Client: The target is a polymerase nucleotidyl transferase domain-containing protein, and the site mixes aromatic and aliphatic side chains with charges of both signs. How does a small helical binder cover the greasy parts while satisfying the polar ones?

The target sequence is: MGEETDSRIVDFLQKVREKYNIRQAIFFGSRAKGKHLKDSDYDIILVSEDFRDIFFSRRSALMYDFWKHWPVEIEPLCYTPEEFEVKKKQMGVVREALKEGIPLC

The starting minibinder, 75 residues long, is: MSDKEFAKILIKFLKRNFKILLKEYRFDGKNSEYYKKQLEELLNEIKELIKIDSFSEEVKRELKEMYKAYRKIIQ

The two are predicted to dock like this:
């Protein structure tokens, strides 16, 4: 039911990990919950020290090389460990992902 | 990836990130100063991107329009 979907996001993560030291990854949103339309985006949180000194939106854009040739849309949210620890304590997307998402590493 | 591809996907994620931060700012009043700082950082990101010489004038125009619109919203 979600195995093809999970396989693609896992393959994406594996490619990303060839270049970035990803401490944590959380697959979340409608696809992770199995409540998605066929062409829905893949939502994923990535946590790495390697994102330091890179503007937040630029981090997400840099991930495009790992999926740009695929027939899917991936929407990563990329945090440093310090940023992630702060966001965990606040209302918002990170808390929702921790509550309902699927940890991938 | 080319600078054209990079600019296109970057603008997409700038828009997504502004929507997320604005929603969180309005929703989580007790962290409003933190989210206002994050919104200012996003605006600073746009300002720095406008300085990239390899971006087309069309891309720079879109970034300038985004900056003006977003600053008006968070005033």
């Amino acid at each position: 039911m979600g195995e093809e979907t999970d396989s693609r996001i896992v393959d994406f993560l594996q490619k990303v990990r060839e270049k970035y030291n990803i401490r944590q990854a959380i697959f979340f949103g409608s696809r992770a919950k199995g409540k998605h339309l066929k062409d829905s985006d893949y939502d994923i949180i990535l946590v790495s020290e390697d994102f330091r000194d890179i503007f937040f939106s630029r981090r997400s854009a840099l991930m495009y090389d790992f999926w740009k040739h695929w027939p899917v849309e991936i929407e990563p949210l990329c945090y440093t460990p310090e940023e992630f620890e702060v966001k965990k304590k606040q209302m918002g997307v990170v808390r929702e992902a921790l509550k309902e998402g699927i940890p991938l590493c | 990836m080319s600078d054209k591809e990079f600019a296109k996907i970057l603008i997409k994620f700038l828009k997504r990130n502004f929507k997320i931060l604005l929603k969180e700012y309005r929703f989580d009043g007790k962290n409003s100063e933190y989210y206002k700082k994050q919104l200012e950082e996003l605006l600073n990101e746009i300002k720095e991107l406008i300085k990239i010489d390899s971006f087309s004038e069309e891309v720079k125009r879109e970034l300038k329009e985004m900056y003006k619109a977003y600053r008006k919203i968070i005033q």

Consultant: Its first helix lies along the target from F56 to K68 and beside the strand around E75. Its second helix and the connecting loop reach target F55 and the region around Q90. The structures and binding effects discussed here all come from computation, not measurement. Each mutant is compared with the baseline, the best design so far, and swaps always refer to the binder.

Client: What does F13K/E45H do, with one swap in each helix?

Consultant: It is predicted to be very harmful, and no reliable bound arrangement emerges. Binder F13 rests against target S60, A61, E75 and P76, while E45 hydrogen-bonds to S57 and the backbone of S57 and R58. Losing either the ring or the carboxylate could be responsible.

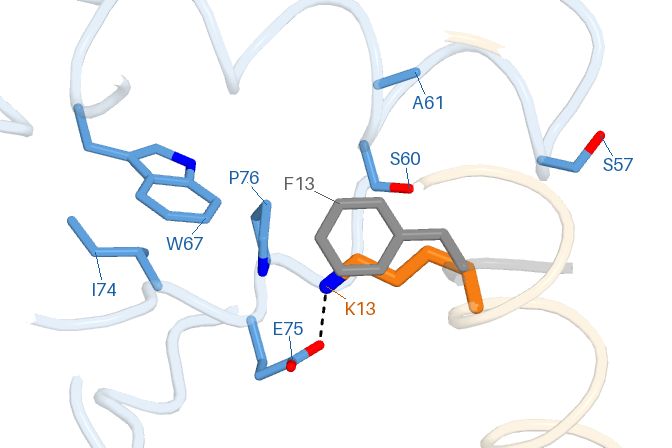
F13K near target S60, A61, E75 and P76, with the old side chain gray, the new one orange and target residues blue. Throughout, dashed lines are the polar contacts of just the one model drawn; the discussion ignores those that don't recur across predictions.

Client: And F6L, early in the first helix?

Consultant: That is predicted to be harmless, with no gain, so the baseline stays. Phenylalanine lies against target R58 and A61, which the smaller leucine only grazes. Binder L10 trades its contact with S57 for R58, perhaps compensating.

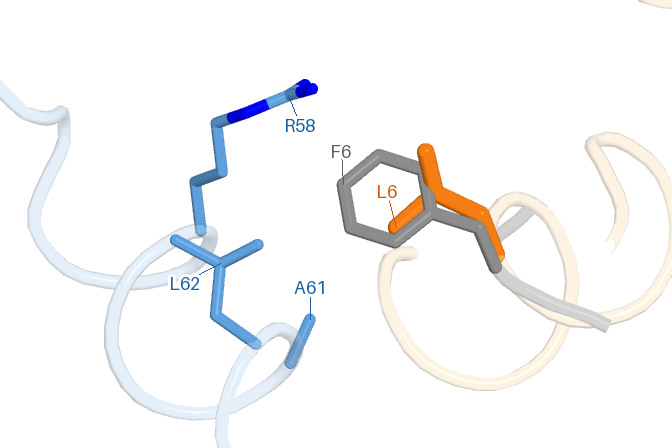
F6L beside target R58, A61 and L62.

Client: What about the neighbouring swaps I9R/L10T?

Consultant: Predicted binding is much weaker, with no dependable placement of the binder. I9 normally meets target A61, Y64 and W67, and L10 covers S57 and A61. Adding a charge and a short polar side chain probably spoils this hydrophobic face, though their effects cannot be separated.

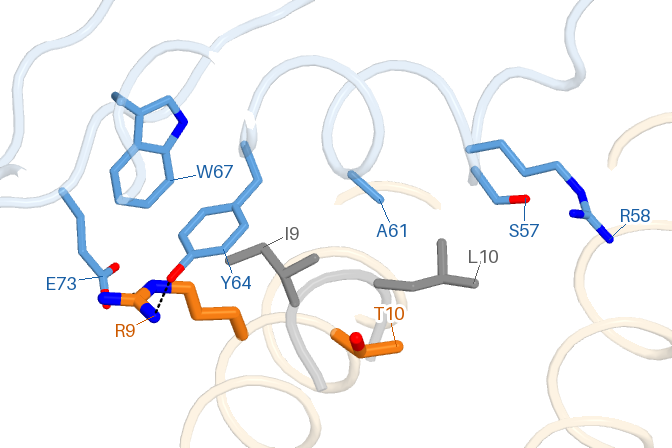
I9R/L10T with target S57, A61, Y64 and W67.

Client: How does E45I fare alone?

Consultant: It is predicted to impair binding severely, leaving the complex uncertain. The glutamate touches target F55 and accepts hydrogen bonds around S57 and R58, at the start of a helix where backbone NH groups tend to need partners. Isoleucine cannot supply those bonds, and its branched shape may also fit poorly.

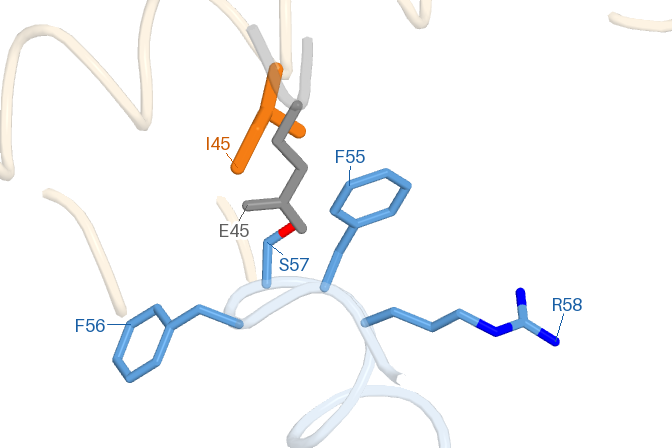
E45I beside target F55, S57 and R58.

Client: Where does R16Y/N17D lead?

Consultant: The modelled interface deteriorates sharply, and no trustworthy arrangement remains. Binder R16 forms a salt bridge with target E75, bonds to its backbone and touches L77. N17 meets F56 and hydrogen-bonds to S57. Tyrosine cannot keep the salt bridge, but the pair does not isolate either swap.

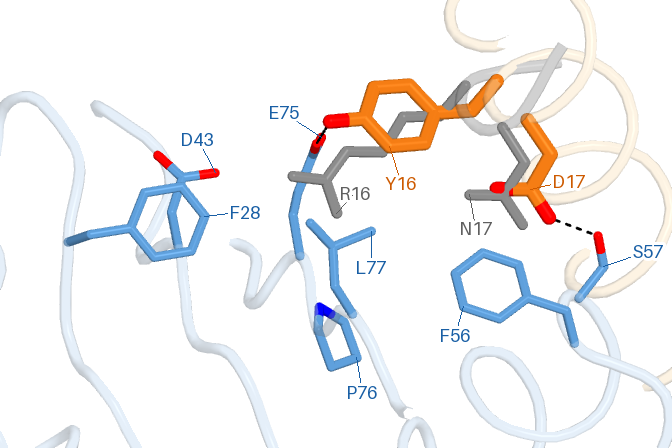
R16Y/N17D near target F56, S57, E75 and L77.

Client: What happens with E24K/E41H?

Consultant: The pair is predicted to be very harmful, with no clear way of docking. Binder E24 pairs with target K87, touches G92 and bonds to the backbone of V93, whereas E41 only brushes F55. Lysine facing lysine is a plausible cause, though the histidine may contribute.

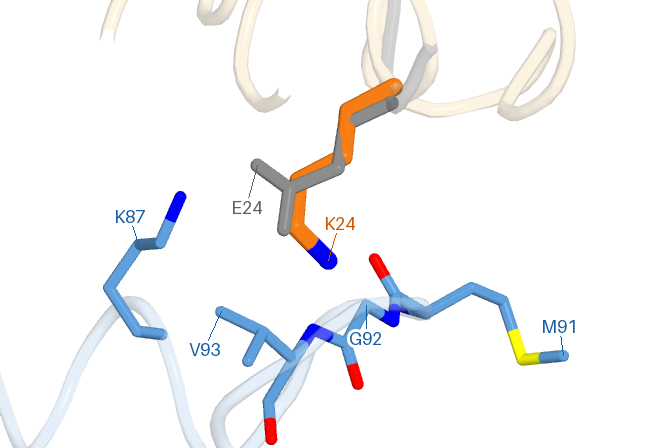
E24K, laid onto the earlier design's pose, near target K87, G92 and V93.

Client: And I9M/F13H?

Consultant: Predicted binding is far weaker. Methionine keeps target Y64 and W67 and reaches E73, but loses A61. Histidine hydrogen-bonds to E73 and touches E75, giving up S60, A61 and P76. Binder L10 also leaves A61, and N31 and Y35 lose interactions with Q90. The new hydrogen bond seems a poor exchange for covering the surface around A61.

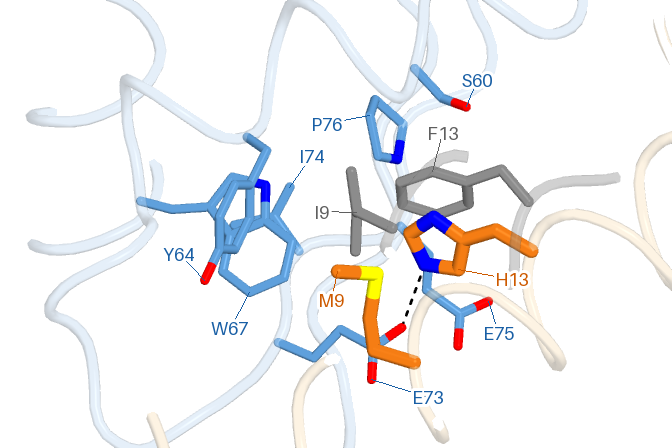
I9M/F13H with target S60, Y64, W67, E73, E75 and P76.

Client: What comes of F6M/I20A?

Consultant: It is predicted to impair binding greatly, and the binder has no convincing placement. Methionine replaces the ring against target R58 and A61, and alanine removes most of the side chain that meets L77. Leucine's tolerance at position 6 casts suspicion on I20A, but methionine is not examined alone.

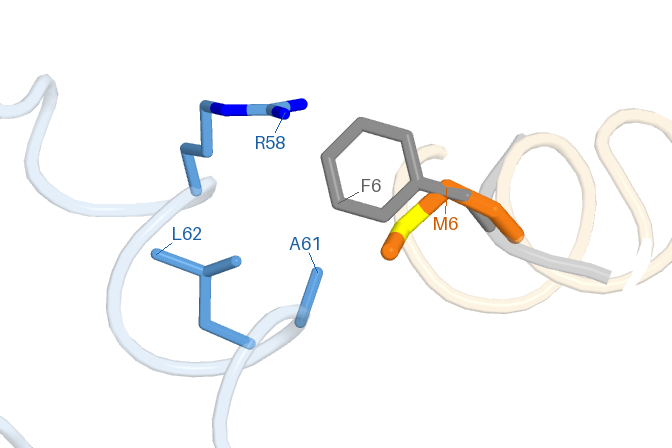
F6M beside target R58, A61 and L62.

Client: How about L14I/L49E?

Consultant: The modelled interface improves, and this mutant becomes the baseline. Binder L49, in the second helix, has no consistent partner, but glutamate there forms a salt bridge with target R58. I14 touches S57 more lightly than leucine does. Binder F6 gains L62, L10 gains R58 and Y34 gains K87, while E24 loses its bond to V93. The salt bridge is an attractive explanation, although the swaps arrive together.

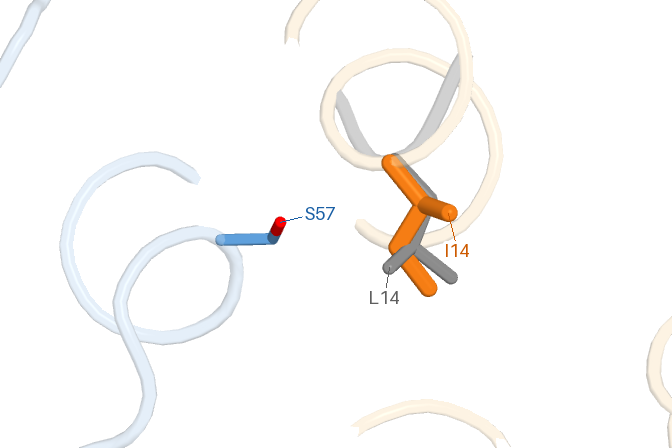
L14I beside target S57.

Client: On that baseline, what does E45Y do?

Consultant: Predicted binding is essentially unchanged, so it is not kept. Tyrosine retains target F55 but gives up the hydrogen bonds around S57 and R58. Binder L42 gains contact with F55 as E48 loses it. Those bonds are therefore dispensable here, despite the E45I result. Aromatic contact may compensate, or E49, absent from that earlier mutant, may provide support.

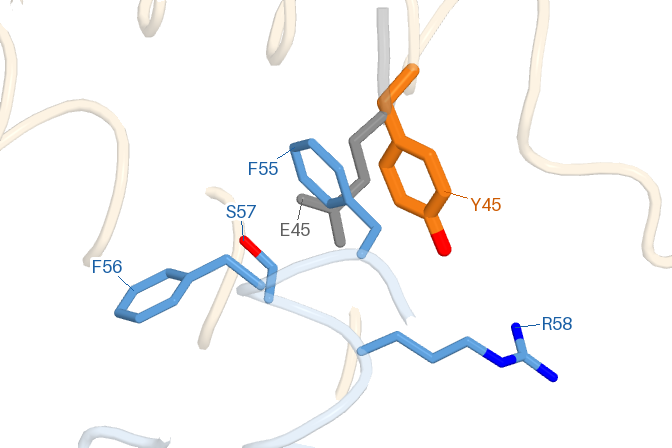
E45Y beside target F55, S57 and R58.

Client: What about N17K?

Consultant: This swap is predicted to be very harmful. Lysine still touches target F56 but loses asparagine's hydrogen bond to S57. The salt bridges from binder K12 to E75 and from E24 to K87 also disappear. A long, positive side chain seems to suit this spot poorly and to unsettle contacts beyond it.

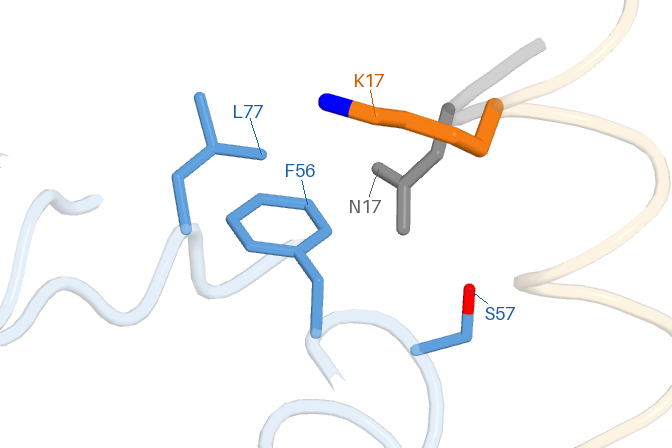
N17K near target F56, S57 and L77.

Client: And next door, R16K?

Consultant: It is predicted to be harmless, without an advantage that would change the baseline. Arginine here bridges to target D43 and E75, while lysine keeps only E75. Some distant contacts with M91 and K87 also lapse. A positive charge that reaches E75 appears sufficient.

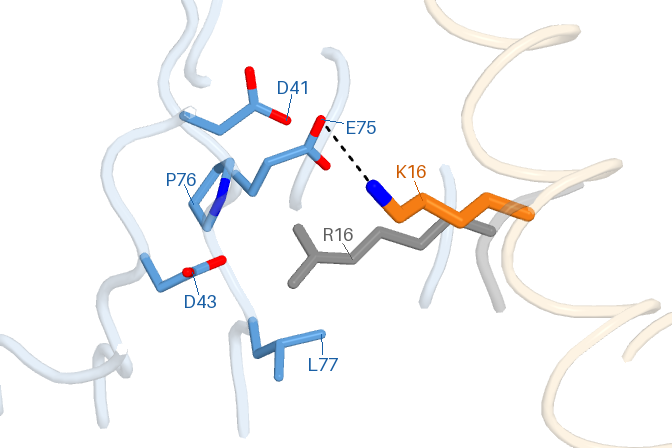
R16K near target D43, E75 and L77.

Client: What is the outcome for F13R/N31D?

Consultant: The modelled interface deteriorates badly. Arginine keeps target S60 and A61 but loses E75 and P76, and aspartate in the binder's loop lacks N31's contact with Q90. The binder shifts, and although its K12 finds target D41, its M1 loses D65 and its E5 loses K68. Every replacement of F13 accompanies a large predicted loss, suggesting that the ring matters, but each comes with another swap.

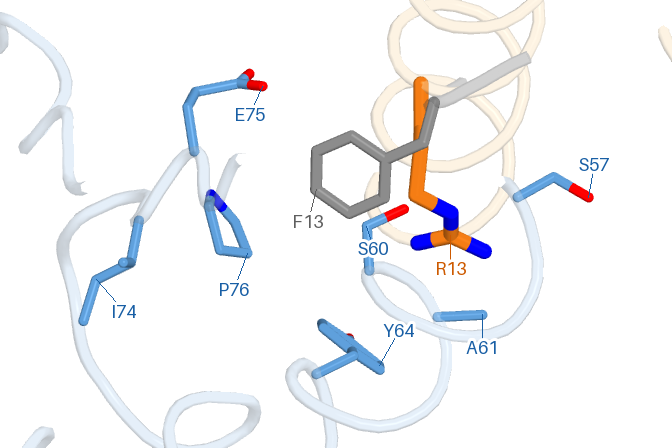
F13R among target S60, A61, E75 and P76.

Client: What if I14L restores the original leucine?

Consultant: Predicted binding stays about level, and the baseline keeps isoleucine. Leucine makes fuller contact with target S57, while binder D28 loses M91. Since reversing this swap costs nothing evident, L49E probably accounts for the earlier gain.

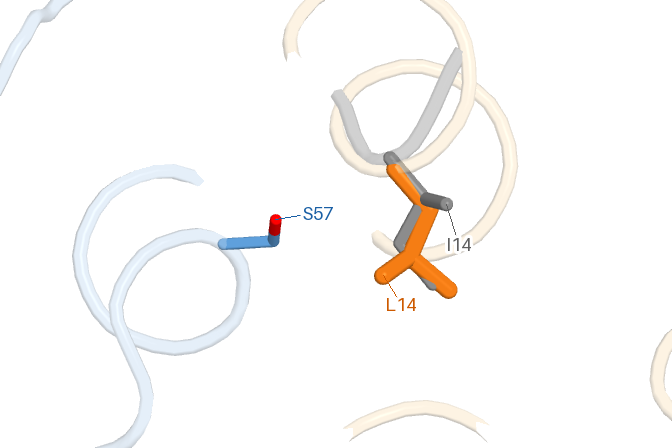
I14L beside target S57.

Client: How does N17D do by itself?

Consultant: It is predicted to be helpful and joins the baseline. Like asparagine, aspartate touches target F56 and hydrogen-bonds to S57. Binder I14 settles against S57, while E45 loses its side-chain bond to that serine and Y34 loses K87. These contacts do not clearly explain the gain, but a carboxylate may accept the serine's hydrogen bond more strongly, consistent with lysine's poor showing. The result also points to R16Y as the problem in the earlier pair, though the baseline differs.

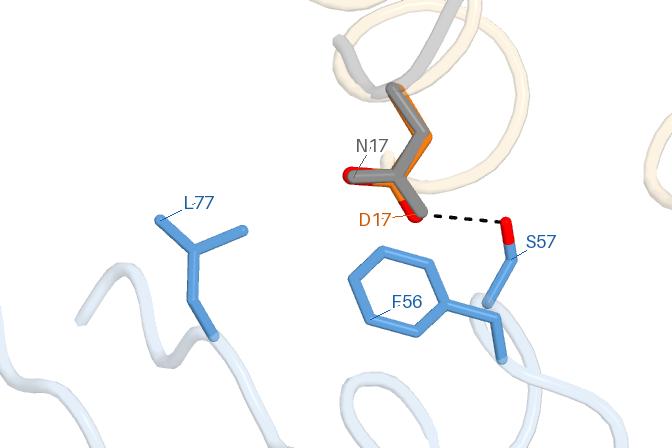
N17D near target F56, S57 and L77.

Client: What follows from E5Y/I14L?

Consultant: Predicted binding is weaker. Tyrosine loses binder E5's salt bridge with target K68 and finds no lasting partner, while position 14 touches S57 either way. Binder I9 also loses W67, and E45 loses S57. I14L makes little difference on the previous baseline, so E5Y is the likelier cause.

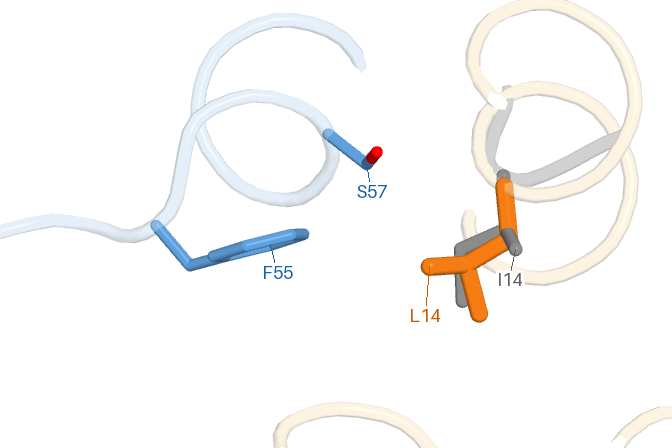
I14L near target F55 and S57.

Client: And Y34L, in the second helix?

Consultant: The modelled interface holds about steady, and the swap is not adopted. Leucine meets target V86 and Q90 just as tyrosine does. Binder E24 and D28 gain backbone hydrogen bonds to V93 and M91, while Y35 loses its bond to Q90 and I9 loses W67. Nonpolar bulk seems enough at this position.

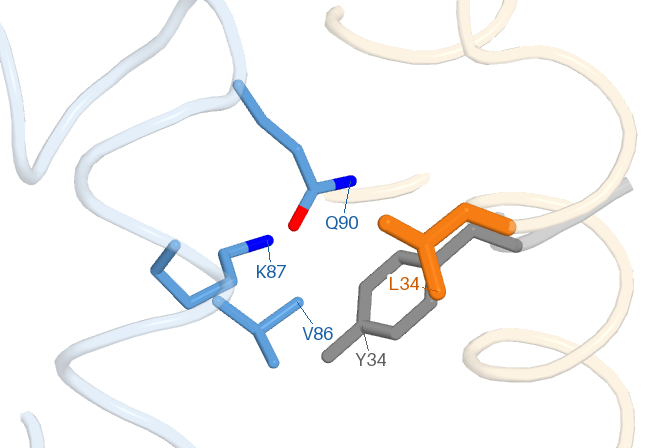
Y34L beside target V86, K87 and Q90.

Client: Which design comes out best overall?

Consultant: The one carrying L14I/N17D/L49E. Its predicted binding is much stronger than that of the starting design, and its interface is modelled with confidence.

Its sequence is: MSDKEFAKILIKFIKRDFKILLKEYRFDGKNSEYYKKQLEELLNEIKEEIKIDSFSEEVKRELKEMYKAYRKIIQ

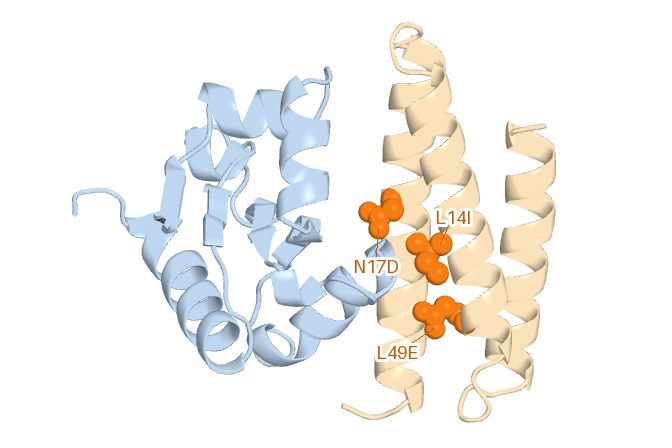
The whole final complex, with the target pale blue, the binder pale orange and side chains that differ from the start as orange spheres.

Client: So what does this target want from a binder?

Consultant: The predictions favor a hydrophobic face on the first helix, with binder F6, I9, L10 and F13 covering target A61 and its surroundings. Around it they favor matched polar groups: a short acid at binder position 17 for target S57, glutamate at 49 for R58, and arginine or lysine at 16 for E75. Binder E5 and E24, facing K68 and K87, look worth keeping, as does I20, though the evidence for these comes from paired swaps.

There is room for leucine at binder positions 6, 14 and 34, and for tyrosine at 45 when E49 is present. The predictions argue against lysine at 17 and against isoleucine at 45, at least in the starting design. With less certainty about the individual swaps, they also argue against polar or charged replacements at 9, 10 and 13, and against removing or reversing the charges that pair with the target.